# Shaping a nanobody against an archaeal Cdc45 homolog

A leucine stands out from a helix of our target, offering a greasy handhold near a strand whose backbone is open to pairing. The target is the cell division control protein 45 homolog of Saccharolobus solfataricus, and the binder is a nanobody. Every structure and outcome here is a computed prediction, untested at the bench.

Target sequence: MVKRNSKEIVMEVFLGEPNNQEIREVVRNVYSKDNLCLSAYYSIEPILFSFIISKNTKNSFTLSFIPEECETQIRLDANGKWIIDNKKKYFLGQNSFCSYLPITAEDVLPIVSCIITSTILDRRSLSEWELETIREMEKFDMTIEKNLKIPAYKTLPAFLSLMFSLDPYIPGISGNRENAISLIREVNASEISKLEDLNESQLNTLLFRIISTIVKENPKFTRDDIITDRFFYLDYDILELAFSLIYSFDTIGSNEILQFVLSSSYAEALISRFRQTLSKGFSINSIENKQSYYIVETSNLTSPLLAQIILLQLQKIRRDKMIVIRDNDRLFTSRFFIPSVKKEGLIKIDDRVKNLIGI

Starting nanobody: EVQLVESGGGLVQPGGSLRLSCAASGFTFSSYAMYWYRQAPGKGRELVAGISSGGSTYYADSVKGRFTISRDNAKNTLYLQMNSLRPEDTAVYYCATYTIEGDKVTIYWGQGTLVTVSS

Predicted complex (target, then binder):
């Protein structure tokens, strides 16, 4: 059967491993240009990468979503990620573009957030190169520990941390306040307890329940998928911040990403907005598989990209068609799925949009 | 062509004041958010203050209460009033804006104006 290791071996045999030092040098050269035109695909990682670079240009910086318009290009294909500069191609494998940026104290938070969002969107673990890059940030007081892949496990009541978990998505628990509280009570913990306060017996019982629930939808899910490297900087949980960035990027647009890159304290606004949204609860009610799109009926889940992240984990969809959200009478998607519409954030599916995208 | 030209920098003693200006041309100034950045020797650029097209303001914690960003849309000019200056405010100050035109995001930087705060 297909294994994660087998897929990685096939890719590296055909294209070889990335030359990380050469790529770092190319990125350093791009980073130092006085005027930069950069062509990229419309996604949060290339946009974060581009905006971080833009802080260092002297005159002007242009990020273009028109393919090949600029001599400097960042691309994604079936083999992985590429930088093209002066007609030379540099293969990154699956590594985040941001893992090759110069690391300064001012850019630690946007760089680590970019790397983590890349792993979420790509549905992969950190590479050794990416982890080594993040470890260089320990000199700026980045904290790294092996622990629960559950958001804000050190700071929120345990039932909220569980309720807010989107990766892993925990069927019946994620988005469900009552069931999250019930699960915490089943492990003999108080509703006000934090997940980090659980003793070993309580934690093992909780993990058994979570894994048992997820395995019903994804039989390959293991303890290694929920006990992972965790990253903290300036009291931010980078996993929670990464999802907050994805949410605001998808529902509002790239200006939210620019504001975050311009000021690290904008992270507070991103996280607060995301928590307020999740605290209302949410559900995915049904999925219709149409010829050119999926219709996903939801309650209070407005991001088509977050819906995709959830449904891929549940093995309910493939990454082959756009996501359309139906929330009551509203039918919409986001620019991430139809970048040709050229409007940031959520896009109502009306007759004009249907004609533009051929549906 | 978009141009941003800063002025008003200079040498000032701690506790003093300066007012920076940024003359903007080549775009519809009133429609865009405007920003002040600074870059201290040996450090990266950091956001100091921002002002939306509608006049809403943002300040970095390090300058809040001491600096005031403002704009005059009739004169296409951005301002930064800097009071109670400290040695750590020594930096080159840059004016910035960005434009979004469908398939492009462009960020424009001025050339910068030096502010030195020393006794």

Numbering runs sequentially along each chain, without an antibody scheme. That leucine is target Leu262, which meets the nanobody's Tyr35, Tyr37 and Leu47, while the nanobody's CDR3 loop pairs with the backbone of target Phe61, Leu63 and Phe65. Each round edits the running best, initially this design.

## Round 1: Ser52Tyr

Binder Ser52, in CDR2, has no lasting contact with the target. What happens when it becomes a tyrosine?

The prediction is that it probably binds worse, so the starting design stays. Tyr52 reaches target Gln259, but binder Tyr58 loses its hydrogen bonds to target Ser263 and Ser265, which may outweigh the gain.

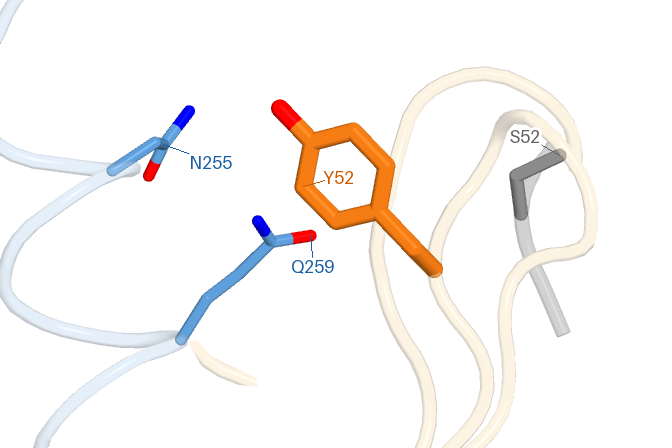
Ser52Tyr near target Asn255 and Gln259, with the old side chain gray, the new one orange and target residues blue. These views use one predicted model apiece and draw its polar contacts as dashes; a bond that most other predictions lack is treated as absent in the text.

## Round 2: Tyr35Phe, Gly44Glu and Thr99Val

In CDR1, Tyr35 rests on target Leu262. Framework Gly44 grazes target Glu106, and CDR3's Thr99 has no regular partner. How does changing all three play out?

This design is predicted to bind worse and is dropped. Phe35 keeps its contact, Val99 finds none, and Glu44 forms a salt bridge with target Lys58. However, the pose shifts, and binder Tyr37 and Leu47 leave target Leu262. That lost packing may be the cost, though no single edit can be blamed.

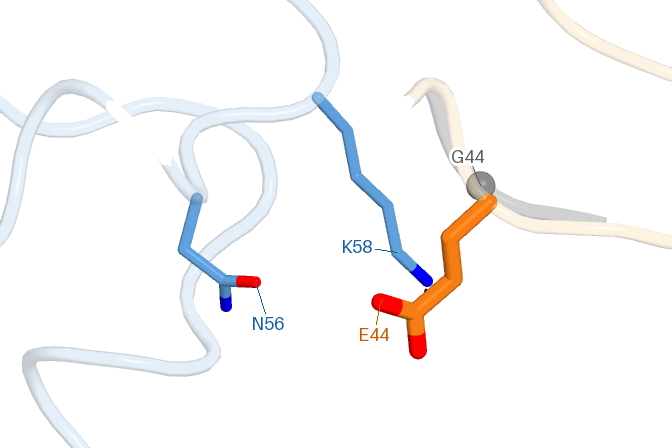
Gly44Glu beside target Asn56 and Lys58, with the old binder overlaid on the new pose.

## Round 3: Gly102Ser, Asp103Gln and Ile107Leu

In CDR3, Gly102's backbone hydrogen-bonds to target Arg335, Asp103 forms salt bridges with target Arg335 and Lys342, and Ile107 lies against target Phe61. What should we expect from these replacements?

Predicted binding is worse, and the edits are discarded. The backbone bonds survive, and Ser102 touches target Lys342, but neutral Gln103 offers target Arg335 only a hydrogen bond. Losing the charge pairing is a plausible cause, although it is not isolated here.

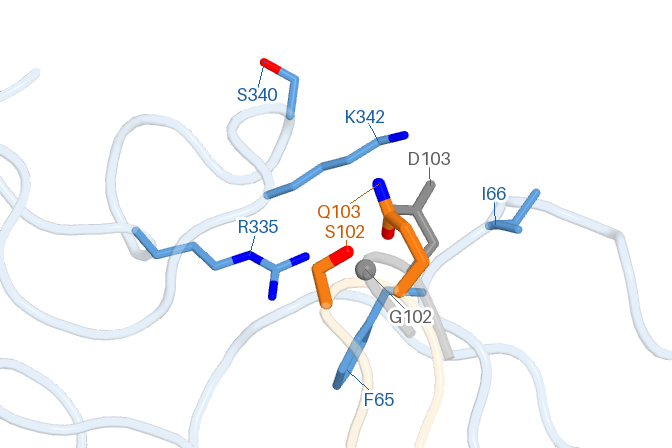
Asp103Gln and Gly102Ser among target Phe65, Ile66, Arg335 and Lys342.

## Round 4: Ile100Arg

Ile100, also in CDR3, makes no consistent contact. What does a long, positive side chain do here?

The design is predicted to bind better and becomes the running best. Arg100 hydrogen-bonds to target Ser254 and forms a salt bridge with target Glu344. Its reach and charge appear to recruit polar partners that isoleucine leaves unused.

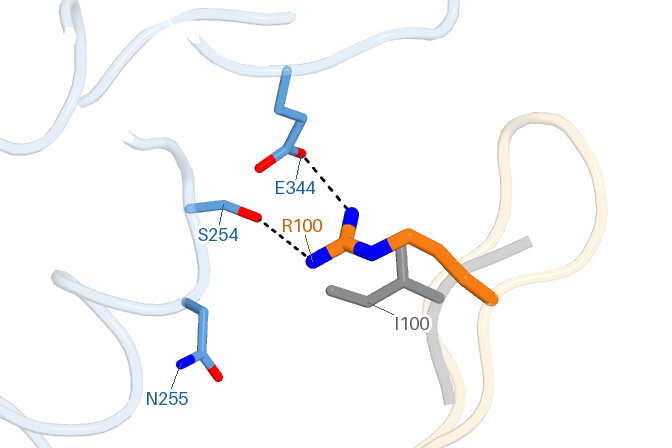
Ile100Arg with target Ser254, Asn255 and Glu344.

## Round 5: Tyr98Leu

CDR3's Tyr98 hydrogen-bonds to target Asn255 and leans on target Leu258. How does a leucine compare?

Predicted binding is about the same, so Tyr98 stays. Leu98 only brushes target Leu258, and binder Arg100 loses its new partners, while binder Leu47 regains target Leu262. Gains elsewhere may offset the losses, but the contacts give no clear explanation.

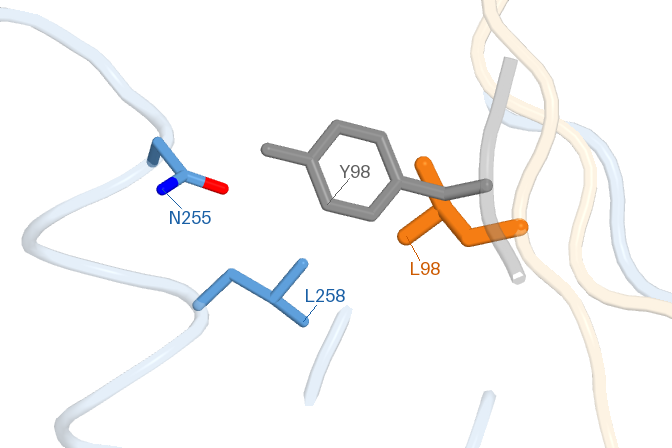
Tyr98Leu beside target Asn255 and Leu258.

## Round 6: Leu47Phe

Framework Leu47 now lightly touches target Leu262 and Ser263. Does an aromatic ring change matters?

Modelled binding hardly moves, and Leu47 remains. Phe47 touches the same residues just as lightly, suggesting that the extra bulk finds little more surface to cover.

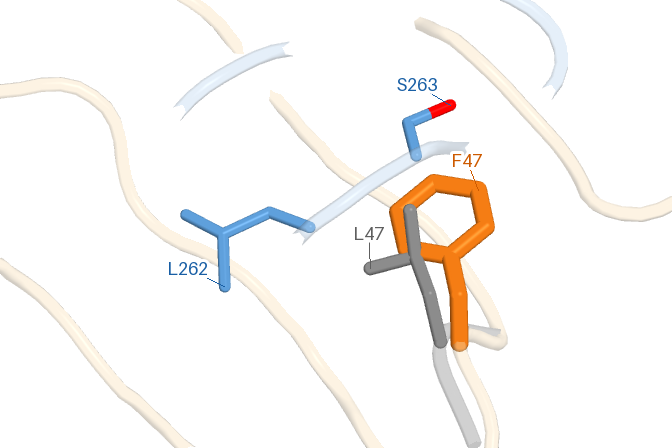
Leu47Phe near target Leu262 and Ser263, with the old binder overlaid on the new pose.

## Round 7: Val105Ile

In CDR3, Val105 pairs its backbone with that of target Leu63. What difference does one more carbon make?

The design is predicted to bind slightly better, and the edit is carried forward. Ile105 keeps the backbone bond and nestles against target Phe51 and Leu63. It probably fills this hydrophobic patch a little more fully while retaining the branched shape that suits a strand.

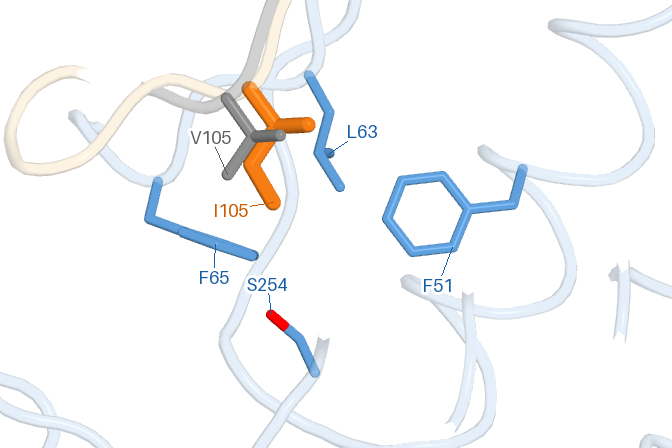
Val105Ile among target Phe51, Leu63, Phe65 and Ser254.

## Round 8: Arg100Tyr, Lys104Val and Ile105Leu

Along CDR3, Arg100 pairs with target Glu344, Lys104 pairs with target Glu69, and Ile105 sits on target Phe51 and Leu63. Where do these three edits take us?

Binding is predicted to be far worse, and the running best stands. No reliable pose emerges, so there are no new contacts to interpret. Removing both positive charges while reshaping position 105 might undermine the loop's hold, but that is conjecture.

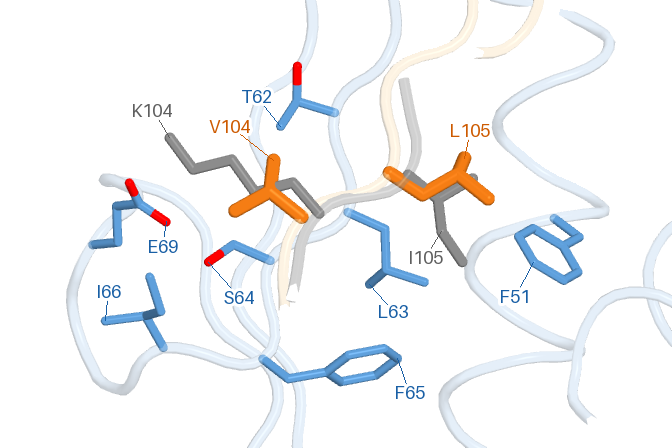
Ile105Leu and Lys104Val with target Phe51, Thr62, Leu63, Ser64 and Glu69.

## Round 9: Tyr98Trp, Asp103Phe and Ile105Phe

Binder Tyr98 touches target Leu258 and Leu262, Asp103 pairs with target Arg335, and Ile105 covers target Phe51. How does a more aromatic CDR3 fare?

It is predicted to bind worse and is set aside. Each ring finds company: Trp98 and Phe105 both reach target Phe51, and Phe103 lies along target Ser340 to Lys342. Yet the salt bridge to target Arg335 is gone, and binder Arg100 now sits near that same positive charge. The added packing may not repay the electrostatic cost.

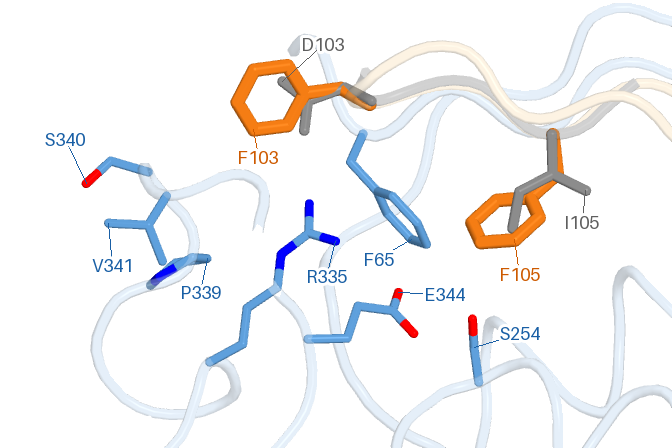
Asp103Phe and Ile105Phe near target Phe65, Arg335, Ser340 and Val341.

## Round 10: Ala96Val and Arg100Ile

Ala96, at the base of CDR3, has no stable target contact. Binder Arg100 bonds with target Ser254, Asn255 and Glu344. What follows from enlarging the first and returning the second to isoleucine?

Predicted binding is essentially unchanged, and neither edit is kept. Val96 stays out of contact, while Ile100 now settles against target Asn255 and Leu258. In this background, packing may stand in for arginine's polar bonds, so the benefit in round 4 seems to depend on context.

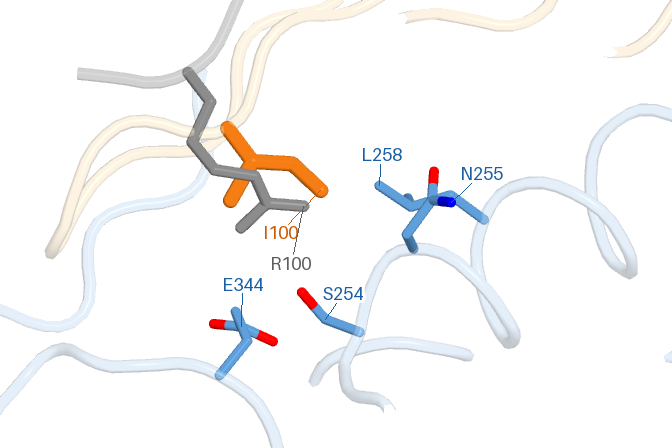
Arg100Ile with target Ser254, Asn255, Leu258 and Glu344.

## Round 11: Ser52Tyr, Ala96Val and Lys104Arg

Binder Ser52 and Ala96 have no regular partners, while Lys104 lies over target Thr62 and Ser64 and pairs with target Glu69. What do two familiar edits do alongside a new one?

Together they give a design predicted to bind better, which becomes the running best. Tyr52 meets target Tyr266 as well as Gln259, and Val96 still has no partner. Arg104 keeps the salt bridge and also presses against target Glu69. Its broad charged group and the new aromatic contact could both help, but the credit cannot be divided, and Ser52Tyr alone is probably unfavorable in the starting design.

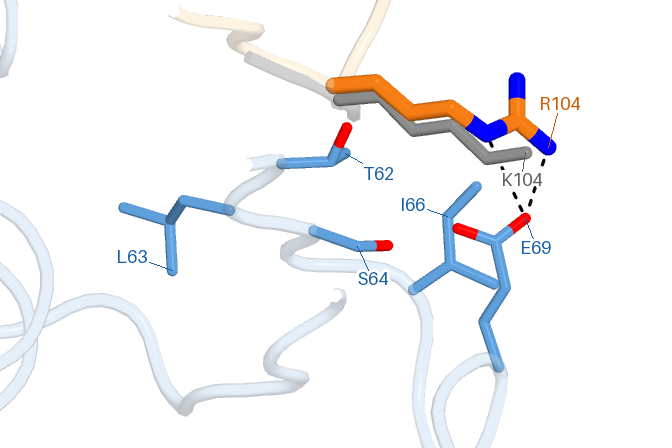
Lys104Arg beside target Thr62, Ser64 and Glu69.

## Round 12: Tyr52Gln and Asp103Leu

Binder Tyr52 rests on target Gln259 and Tyr266. Binder Asp103 touches target Phe65, Ile66 and Lys342 and pairs with target Arg335. How do glutamine and leucine serve in their places?

The model predicts worse binding, so both edits are rejected. Gln52 merely skims target Gln259. Leu103 holds target Phe65 and Ile66 but gives up Arg335 and Lys342. Either edit could be responsible, though every tested design lacking Asp103 loses ground, which points toward its charge.

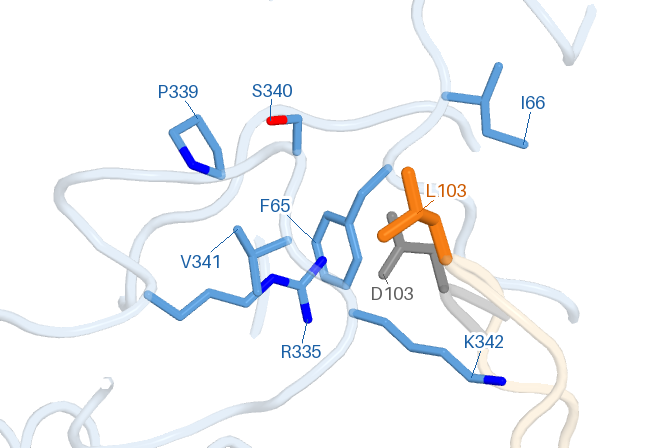
Asp103Leu among target Phe65, Ile66, Arg335 and Lys342.

## Round 13: Tyr37Phe

Framework Tyr37 hydrogen-bonds to the backbone of target Leu262. How much does its hydroxyl matter?

The design is predicted to bind about as well without it, and Tyr37 stays. Phe37 makes only glancing contact with target Lys55 and Leu262, while binder Arg45 gains target Lys58 and binder Leu47 returns to target Leu262. These neighbors may compensate for the missing bond.

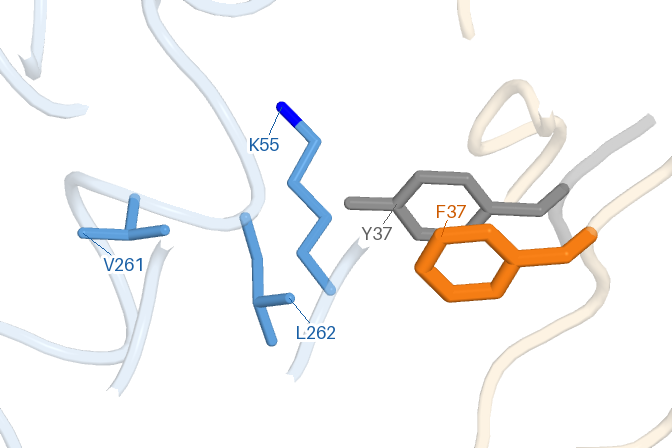
Tyr37Phe near target Lys55, Val261 and Leu262.

## Round 14: Gly50Ala and Tyr52His

In CDR2, Gly50 has no persistent contact, and Tyr52 lies against target Gln259 and Tyr266. What comes of an added methyl group and a smaller ring?

Predicted binding worsens, leaving the running best in place. Neither new residue holds on to the target, and binder Tyr35 and Tyr37 lose target Leu262. Histidine may be too short to do tyrosine's job, or alanine may disturb its neighbors.

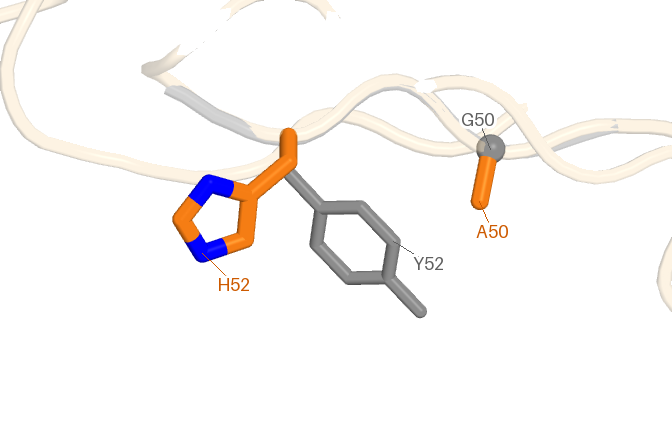
Tyr52His and Gly50Ala, with the old binder overlaid on the new pose.

## What this target wants from a binder

The overall best is the round 11 design, carrying Ser52Tyr, Ala96Val, Ile100Arg, Lys104Arg and Val105Ile. It is predicted to bind far better than the start, with a confidently modelled interface.

Final nanobody: EVQLVESGGGLVQPGGSLRLSCAASGFTFSSYAMYWYRQAPGKGRELVAGIYSGGSTYYADSVKGRFTISRDNAKNTLYLQMNSLRPEDTAVYYCVTYTREGDRITIYWGQGTLVTVSS

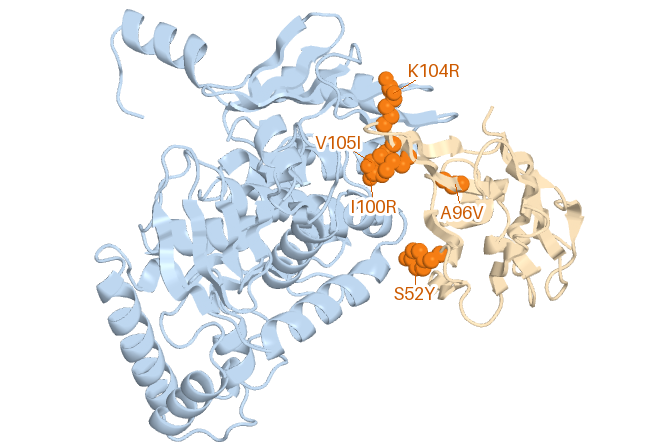
The final complex, with the target pale blue, the binder pale orange and side chains that differ from the start as orange spheres.

The predictions favor a CDR3 that extends the target's sheet, with binder positions 103, 105 and 107 pairing with the backbone of target Phe65, Leu63 and Phe61, and framework Trp109 continuing to target Asn59. Along that stretch they favor aspartate at 103 facing target Arg335, a positive side chain at 104 facing target Glu69, and, by a slight margin, isoleucine over valine at 105 against target Phe51.

Nearby, arginine at binder position 100 suits target Ser254 and Glu344, though isoleucine can serve in some backgrounds. Tyrosine at 52 appears useful when it reaches target Tyr266. Binder positions 37, 47 and 98 tolerate the single hydrophobic swaps tried, without gain.

The predictions discourage neutralizing position 103, shrinking Tyr52 in the final design, and stripping the positive charges from 100 and 104 together, although each warning rests on combined edits. They also counsel against buying a new contact at the price of established ones around target Leu262.